Editing an antibody Fv against a bacterial DUF4242 domain-containing protein

The target, a bacterial DUF4242 domain-containing protein: MPRYIVERDFPGKLHLPTNDEGDRLCRKIVNTNAEEGVTWVHSYVSLDRTRTFCVYDAPSPEAIREVGQRNQLPVGSITEVSVLDPYFYLGTGHAGVETAAHSRLRTPWLPFSYVLA

The starting Fv, with heavy (HC) and light (LC) chains each numbered sequentially: VH: DVQLQESGPSLVKPSQTLSLTCSVTGDSQTFLLWSWIRKFPGNRLEYMGYVYKFASPYYNPSLKSRISITRDTSKNQYYLDLNSVTTEDTATYYCANLGFDYWGQGTLVTVSA VL: DIVLTQSPATLSVTPGNSVSLSCRASQSVSDFVHWYQQKSHESPRLLIKYASTLESGIPSRFRGRGRGTRFRLSINSVETEDFGMYFCQQLLRFPYTFGGGTKLEIK

Co-folded model of the target and the binder:
């Protein structure tokens, strides 16, 4: 499932409910997203509340735009991303394992391209 | 079916406040962001601003502090106030939803002495 | 503000012929462009979302394409009901600015 970062601008500053209304809103968003195969991973909000950076797993940018309209969330830029996890180098040894195996005929450039995506 | 209707005076004198209402019917409060747009003589469209449930209103800097957009969700009504109007504010005024797939019919406001 | 420039200003066409309308942005707007039709005494009607997605209920003779700074709306085999004004709008950054329009008229 591709991952996206969606940036949204709120020049007037965002005001999200922090009570039971907020809970109902989040549940509605999650349910609506699921109808289009979109998973809301989490979001970041700038300290001045004028921008959000929302992380989604979704089949396409079009699915994100569809759920944005249904959830009444303005959609800004949508950027496909991959995860850079510092524990990838410590936990899996993925590059080391591939180097030790002669099946590395696939892609010698993969470790650097994968990490920097 | 969702329908939007602008209403207000068709004639306003210079220096007065232009006040318009967008009334929404057929919506069970699923739309949360409403925009105002105006079309000048000569077919130039201008995005004026929005009111949104989850943010403070946005106003186009070109309108400076003359504009106010507010809402009354109990009436499904959305308001535009434009202060200190001049003849340059003569235009057809529209309200529209977030997706711009629903627009009101538009109301012509003439600013004239 | 992002400026959208539409051309031509006026396009005369005989029904049955095809046309293409241009919209150019002063800086990249990715694919964040909508297209509208507006007939006399009517409100704008959304035709195309995000440069190329046809709005529900819009005839398939309308087609949009483009990305970045250059966008086009094509109408294959123009019908008499298609005459009127056409506008582009960018939706990447507030204010959501509009182009100056193209008038499509009968030749």
């Amino acid at each position: 499932m591709p991952r996206y970062i969606v940036e949204r601008d709120f020049p007037g500053k965002l005001h999200l409910p922090t009570n039971d209304e907020g809970d109902r809103l989040c549940r509605k968003i999650v349910n609506t997203n699921a109808e289009e195969g979109v998973t809301w991973v989490h979001s970041y909000v700038s300290l001045d509340r004028t921008r959000t950076f929302c992380v989604y797993d979704a089949p396409s940018p079009e699915a994100i735009r569809e759920v944005g309209q249904r959830n009444q969330l303005p959609v800004g830029s949508i950027t496909e991303v991959s995860v850079l996890d510092p524990y990838f180098y410590l936990g899996t040894g993925h590059a080391g394992v591939e180097t030790a195996a002669h099946s590395r005929l696939r892609t010698p450039w993969l470790p650097f391209s994968y990490v920097l995506a | 079916d969702v329908q939007l209707q602008e209403s207000g005076p068709s004639l306003v004198k210079p220096s007065q406040t232009l006040s318009l209402t967008c009334s929404v019917t057929g919506d069970s409060q699923t739309f949360l962001l409403w925009s105002w747009i105006r079309k000048f003589p000569g077919n130039r469209l201008e995005y004026m601003g929005y009111v949104y449930k989850f943010a403070s209103p946005y106003y186009n800097p070109s309108l400076k502090s003359r504009i106010s957009i507010t809402r009354d969700t109990s009436k499904n009504q959305y308001y535009l106030d434009l202060n200190s109007v001049t003849t340059e504010d003569t235009a057809t005024y529209y309200c529209a939803n977030l997706g711009f797939d629903y627009w009101g019919q538009g109301t012509l406001v003439t600013v004239s002495a | 503000d992002i400026v959208l420039t539409q051309s031509p200003a006026t396009l005369s066409v005989t029904p049955g012929n095809s046309v293409s309308l241009s919209c150019r942005a002063s800086q990249s707007v990715s694919d964040f462009v909508h297209w509208y039709q507006q007939k006399s005494h009517e409100s704008p009607r959304l035709l195309i979302k995000y440069a190329s997605t046809l709005e529900s209920g819009i005839p398939s003779r309308f087609r949009g394409r483009g990305r970045g700074t250059r966008f086009r709306l094509s109408i294959n085999s123009v019908e008499t009901e298609d005459f009127g004004m056409y506008f582009c709008q960018q939706l990447l950054r507030f204010p959501y600015t509009f182009g100056g329009g193209t008038k499509l008229e009968i030749k």

Nothing was tested in the lab; every structure and every effect on binding is a model's prediction.

1. Is binding diminished in the variant with HC L33->F and HC F54->L? Yes, it is predicted to be diminished. In CDR-H2, HC L54 keeps the backbone hydrogen bond to target H15 and still lies against target L16 and L25, but no longer reaches P17. In CDR-H1, HC F33 meets target P74 just as leucine does. The lost packing may outweigh a new salt bridge from LC R93 to target D9. Both edits are dropped.

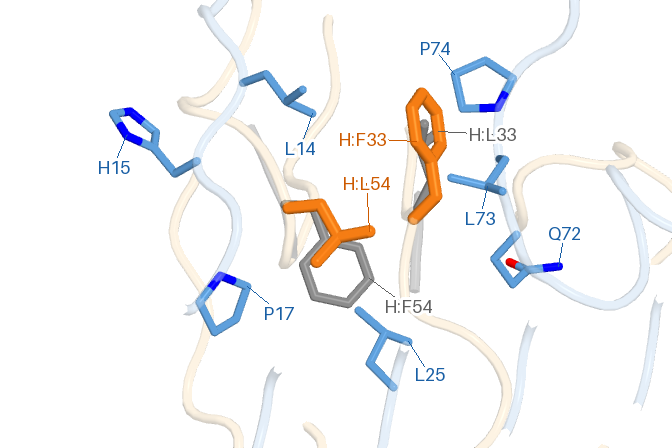
HC F54->L and L33->F near target H15, P17, L25 and P74, with old side chains gray, new ones orange and target residues blue. Here and below, any dashes link polar atoms that lie close in one sampled model; the text follows the consensus of the predictions, so the two can differ.

2. What is the expected effect of HC T30->G, A55->G and L98->R? They are expected to diminish binding greatly, and the model cannot place the variant reliably. The glycines remove side chains that graze target Q72 and rest on target F10, respectively. Arginine puts a charge where CDR-H3's leucine lies against target Q72 and P74. Any of these could contribute, and none is kept.

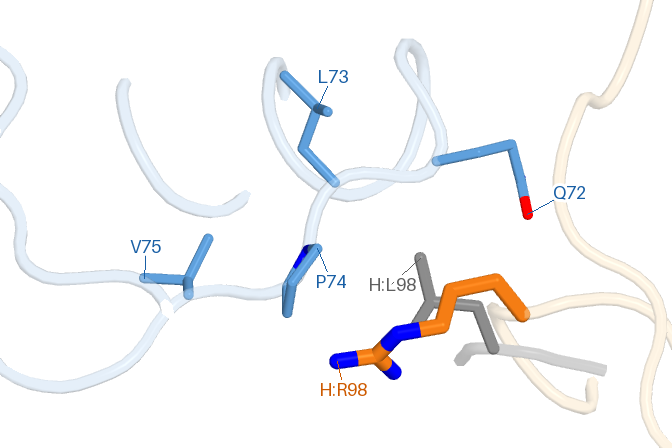
HC L98->R beside target Q72, L73 and P74.

3. How would binding shift with HC Y52->W, Y58->F and D101->L, plus LC L92->I? It would likely weaken sharply. HC W52 reaches further, to target L14, L25 and L73. HC F58 stays on target P11, HC L101 settles against target Q69, and LC I92 loses a faint touch on target S77. Meanwhile HC L33 and L98 both leave target P74, so the larger ring may displace its neighbours. The starting design stays.

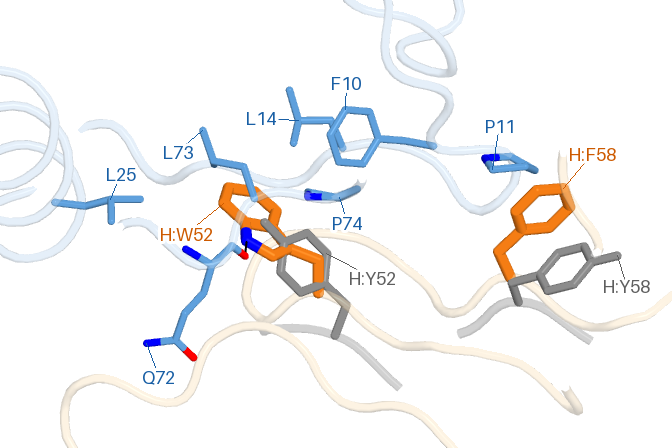
HC Y52->W and Y58->F with target F10, P11, L14, L25 and P74.

4. How should the variant with HC Y50->W, Y52->V and A55->K rank against the best design so far? Far below it in predicted binding, with no dependable bound structure. Valine removes a ring that lies on target F10 and P74 and hydrogen-bonds to the Q72 backbone. The other edits add bulk, and lysine a charge, beside the target's F10 loop. Crowding is plausible, and the set is discarded.

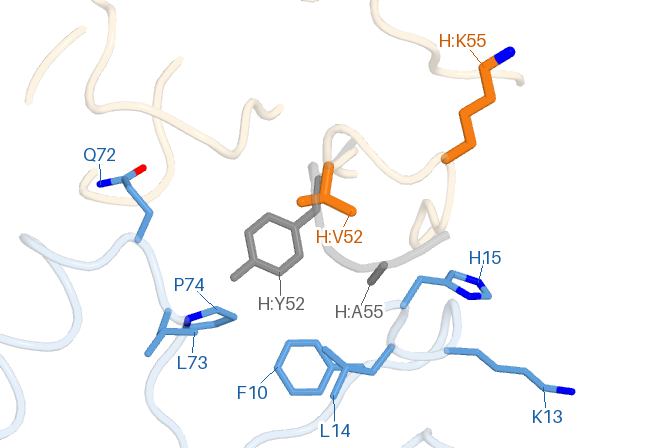
HC Y52->V and A55->K, laid onto the earlier design's pose, near target F10, H15, Q72 and P74.

5. Suppose HC K53->Y and LC F32->W were present. Would this be a poorer binder? Yes, a poorer one is predicted. HC Y53 gives up a salt bridge with target E21 for packing against P17, E21 and L25. In CDR-L1, LC W32 keeps target G76 but trades S77 for R65 and V75. The larger rings apparently do not repay what they replace, and neither is kept.

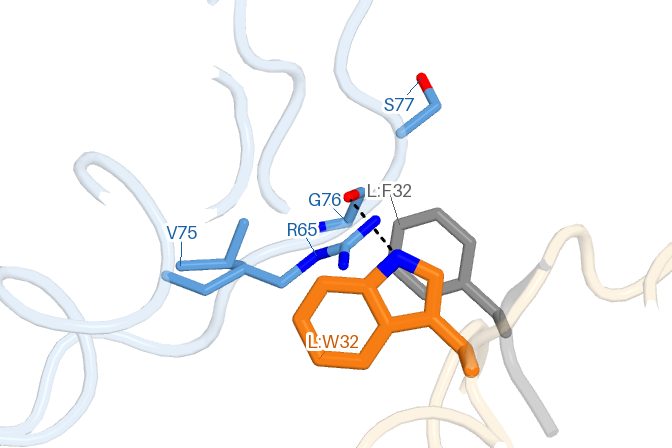
LC F32->W beside target R65, V75, G76 and S77.

6. What happens to binding with HC L32->N, L98->R and G99->H, plus LC F32->W? It likely falls a long way, and the docking becomes uncertain. Leucines that lie against target Q72 turn polar or charged, while the glycine near target Q69 gains a ring. HC L98->R also appears in variant 2, which makes it a suspect without isolating it. Nothing carries forward.

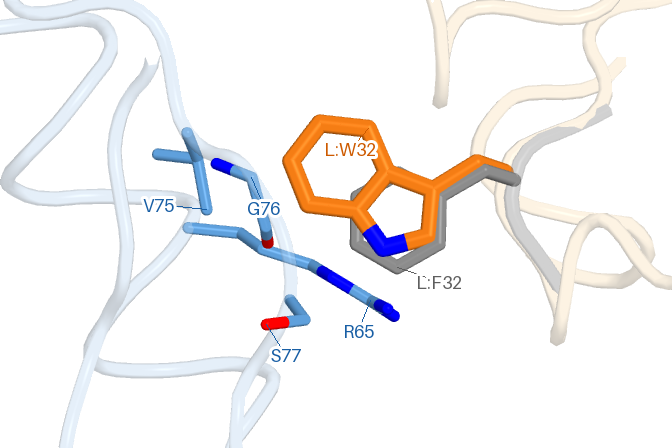
LC F32->W, laid onto the earlier design's pose, with target R65, V75, G76 and S77.

7. Is binding diminished with HC Y52->S, F54->I and S56->G, plus LC L92->K? No, it is predicted to be about the same. HC S52 loses the tyrosine's contacts, and LC K92 only brushes target D9. However, HC I54 fits against target F10, L14 and L16, HC G56 makes backbone hydrogen bonds with target G12 and K13, and HC N97 bonds to target Q72. Gains may offset losses, and the starting design remains.

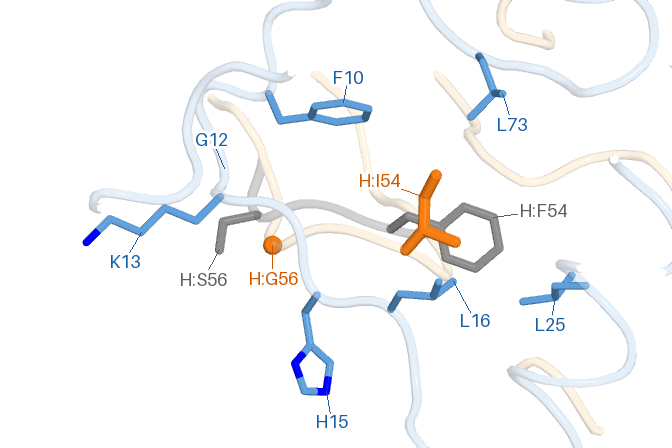
HC F54->I and S56->G along target F10, G12, K13, H15 and L16.

8. What effect on binding is expected from HC F31->R and G99->N with LC F94->W? A large decrease is expected, and no trustworthy complex emerges. Arginine replaces a ring resting on target Q72, asparagine adds a side chain near target Q69, and tryptophan enlarges the CDR-L3 ring on target P11. Their effects cannot be separated, and all are dropped.

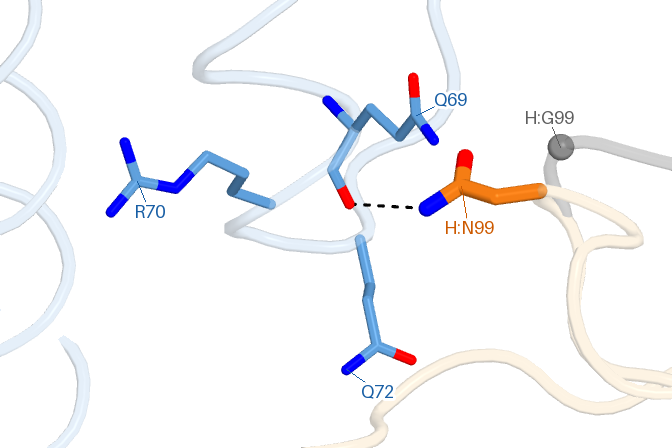
HC G99->N near target Q69, R70 and Q72.

9. How would binding shift if the binder took on HC L32->M, F54->I and L98->F, plus LC F32->N? It would probably strengthen. Flexible HC M32 keeps its hold on target Q72 and extends to L25. HC I54 nestles against target F10, L14 and L16, while HC F98 covers target Q72, L73 and P74. LC N32 makes only light contact, and the HC K53 salt bridge to target E21 disappears. A better hydrophobic fit may explain the gain. This becomes the best design so far.

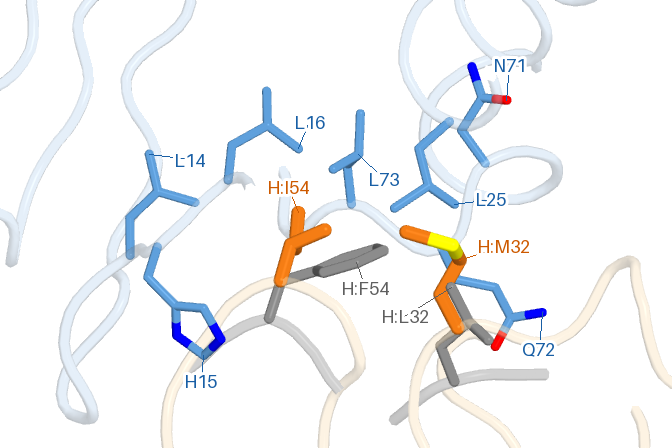
HC F54->I and L32->M with target L14, L16, L25 and Q72.

10. Where does the variant with HC Y50->R, S56->H and P57->F rank against the best design so far? Far below it by prediction, with its placement on the target unresolved. All these positions border target G12, where HC S56 hydrogen-bonds to the backbone. Larger or charged side chains may prevent such a close approach, and losing proline could loosen CDR-H2. The edits are discarded.

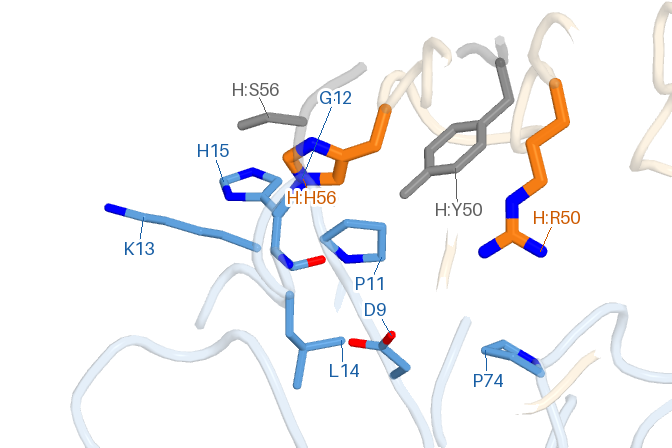
HC S56->H and Y50->R near target P11, G12 and K13.

11. Suppose HC A55->V, HC P57->K and LC E55->D were present. Would binding be poorer? Yes, it is modelled as much poorer. HC V55 presses on target F10, G12 and L14, while HC K57 and LC D55 lose faint contacts with target G12 and Q69, respectively. HC S56 also comes away from target G12, and HC Y52 from target P74. Branched valine may wedge the loops apart. None of these edits stays.

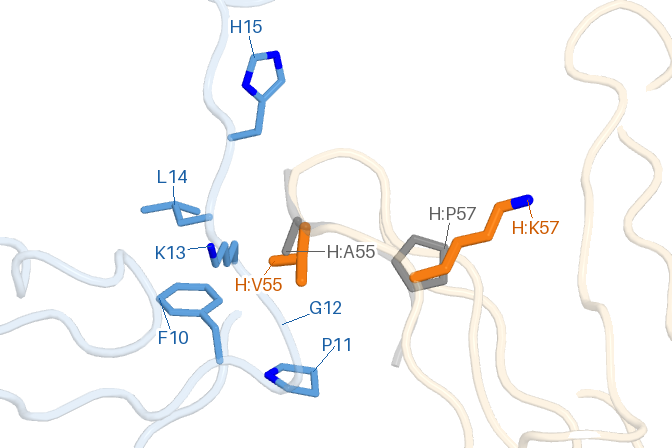
HC A55->V and P57->K beside target F10, G12 and L14.

12. What happens to binding in the variant with HC S56->G and D101->Q? It likely goes up. HC G56 pairs backbone to backbone with target G12 as well as K13, perhaps because glycine bends easily and takes little room. Neutral HC Q101 lies against target Q69, which aspartate only skims, although LC K49 loses its salt bridge with target E66. Both edits enter the best design so far.

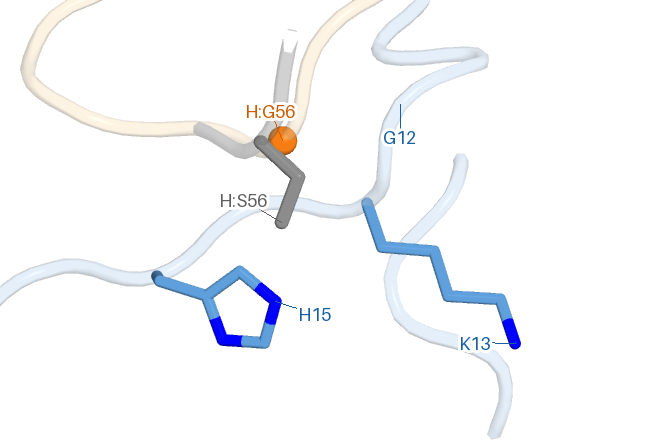
HC S56->G beside target G12, K13 and H15.

13. Do HC Y50->L and I54->V diminish binding? Yes, greatly, according to the prediction. HC V54 retains the contacts with target L14, H15 and L16 and adds L25, but HC L50 no longer skirts target F10, P11 and G12. Backbone hydrogen bonds vanish from HC T30 and M32 to target Q72, and from HC G56 to target G12, though HC F98 gains one to target Q72. The tyrosine may help position the loops. Neither edit is kept.

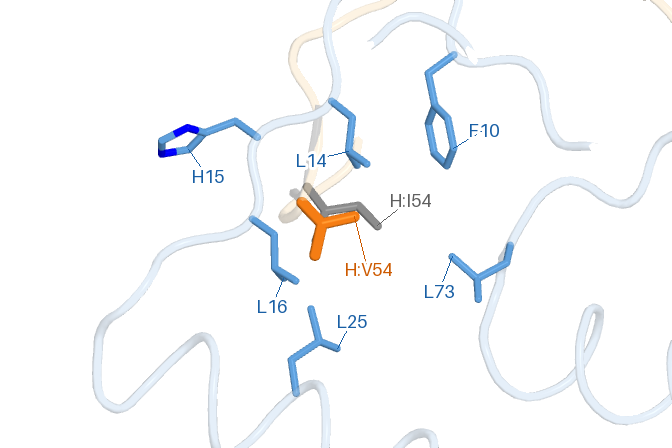
HC I54->V among target L14, H15, L16 and L25.

14. What should be expected of HC G99->S and F100->L with LC F94->W? Binding is expected to diminish steeply, and the model finds no convincing bound arrangement. Neither HC position has a lasting target contact beforehand, so any effect may come through the shape of CDR-H3. LC F94->W recurs from variant 8, hinting that tryptophan fits poorly at target P11. The set is dropped.

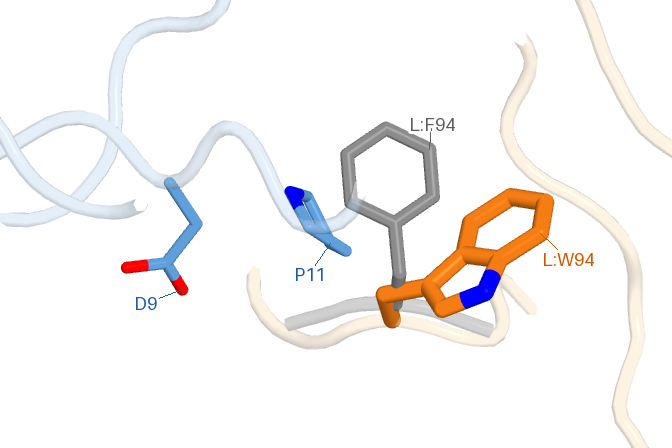
LC F94->W near target D9 and P11.

15. How would binding shift with HC G99->S, LC S30->E and LC L91->S? It would probably strengthen. HC S99 now rests on target Q69, which HC Q101 leaves. The longer LC E30 reaches the target's strand and hydrogen-bonds to S77, while LC S91 stays at the edge of target V75. These new contacts may drive the gain, and HC G99->S seems unlikely to explain variant 14 alone. This is now the best design so far.

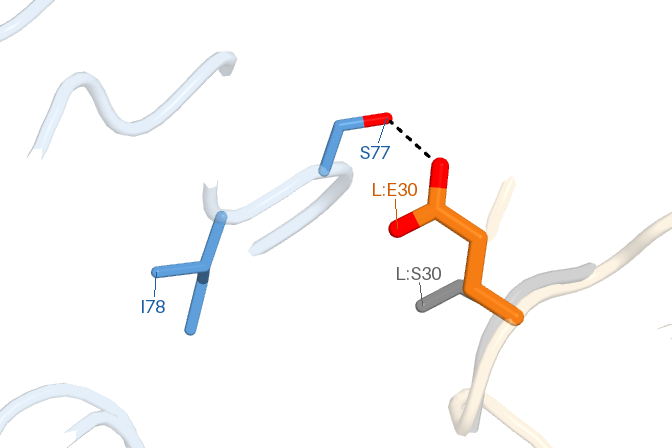
LC S30->E beside target S77 and I78.

16. How does the variant with HC F98->Y and LC Y50->K, S91->R and R93->K rank against the best design so far? Far below it in predicted binding, without a credible docking. LC K50 puts a positive charge where tyrosine lies against target R65, inviting repulsion. LC R91 adds another near hydrophobic target V75, and LC K93 alters the salt-bridge partner of target D9. HC Y98 adds a hydroxyl near target L73. All are discarded.

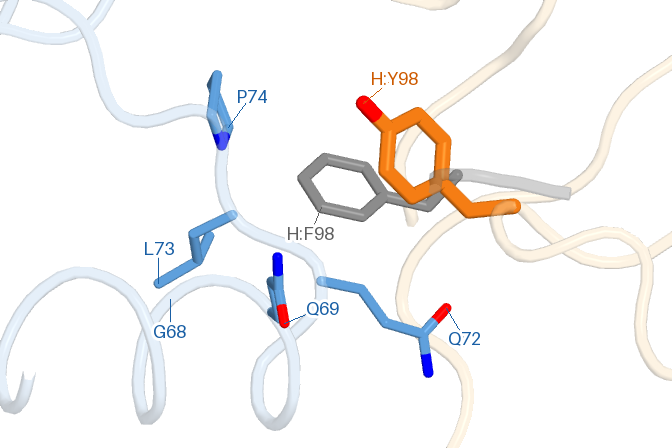
HC F98->Y with target Q69, Q72, L73 and P74.

17. Suppose HC Y50->W, HC A55->T and LC S91->V were present. Would this be a poorer binder? Yes, the model predicts so. HC W50 leans on target P11, HC T55 meets target F10, G12 and K13, and LC V91 loses touch with target V75. HC G56 loses its backbone bond to target K13, so added bulk may again disturb the loop pairing. The edits are not kept.

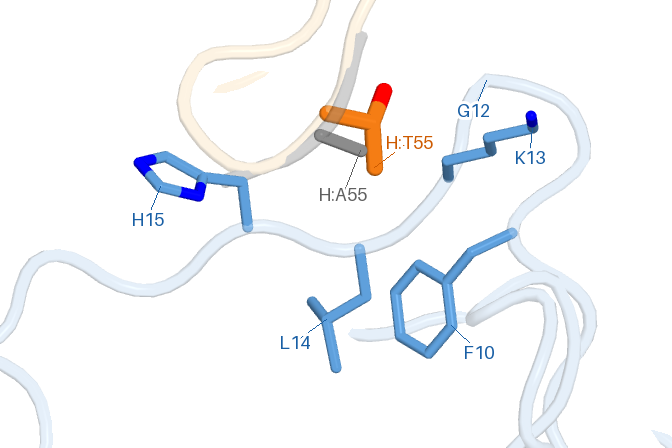
HC A55->T beside target F10, G12 and K13.

18. What happens to binding with HC L33->F and F98->Y, plus LC E30->D and Y96->N? It likely goes down. HC Y98 keeps its packing and adds a hydrogen bond to the target L73 backbone, while HC F33 remains peripheral. Shorter LC D30 loses the hydrogen bond to target S77, LC N96 loses a slight contact with target P74, and LC D31 stops packing against target R65. These losses may dominate, and the edits are dropped.

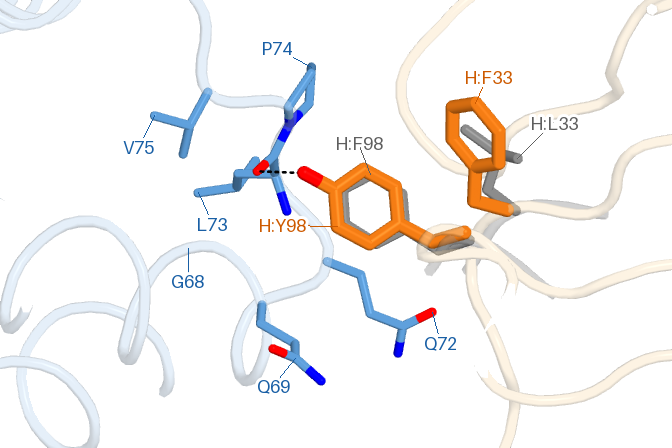
HC F98->Y and L33->F near target Q72, L73 and P74.

The best design overall is variant 15, which has a confidently modelled interface and is predicted to bind far better than the start. It carries HC L32->M, F54->I, S56->G, L98->F, G99->S and D101->Q, with LC S30->E, F32->N and L91->S.

Its sequence: VH: DVQLQESGPSLVKPSQTLSLTCSVTGDSQTFMLWSWIRKFPGNRLEYMGYVYKIAGPYYNPSLKSRISITRDTSKNQYYLDLNSVTTEDTATYYCANFSFQYWGQGTLVTVSA VL: DIVLTQSPATLSVTPGNSVSLSCRASQSVEDNVHWYQQKSHESPRLLIKYASTLESGIPSRFRGRGRGTRFRLSINSVETEDFGMYFCQQSLRFPYTFGGGTKLEIK

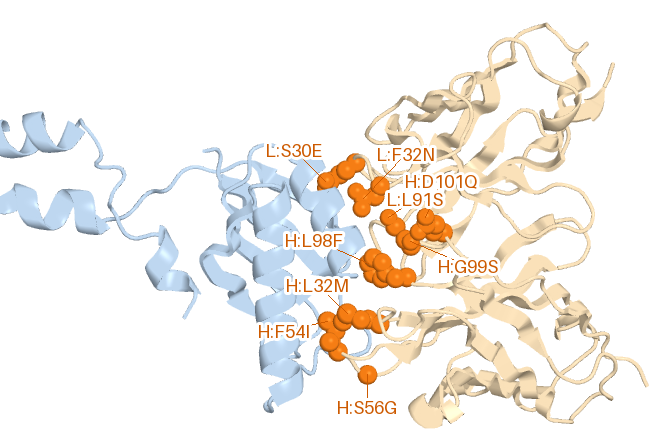
The whole final complex, with the target pale blue, the binder pale orange and side chains that differ from the start as orange spheres.

What does this target want from a binder? The predictions favor hydrophobic side chains around two target loops. At the target's Q72 to P74 loop, these are methionine at HC 32, tyrosine at HC 52 and phenylalanine at HC 98, supported by hydrogen bonds to target Q72. At the target's F10 to L16 loop, they are isoleucine at HC 54, tyrosine at HC 58 and phenylalanine at LC 94, with glycine at HC 56 allowing close backbone pairing.

Around the rim, the predictions favor a small serine at HC 99 against target Q69 and a glutamate at LC 30 long enough to reach target S77. LC D31 and Y50 engage target R65, and LC R93 pairs with target D9.

They disfavor replacing HC Y50 or A55, arginine or tyrosine at HC 98, phenylalanine at HC 33, and tryptophan at LC 32 or 94. Every edit came with others, so these preferences are inferences. Extra bulk that gains a contact but costs the neighbouring backbone bonds appears to be a poor trade.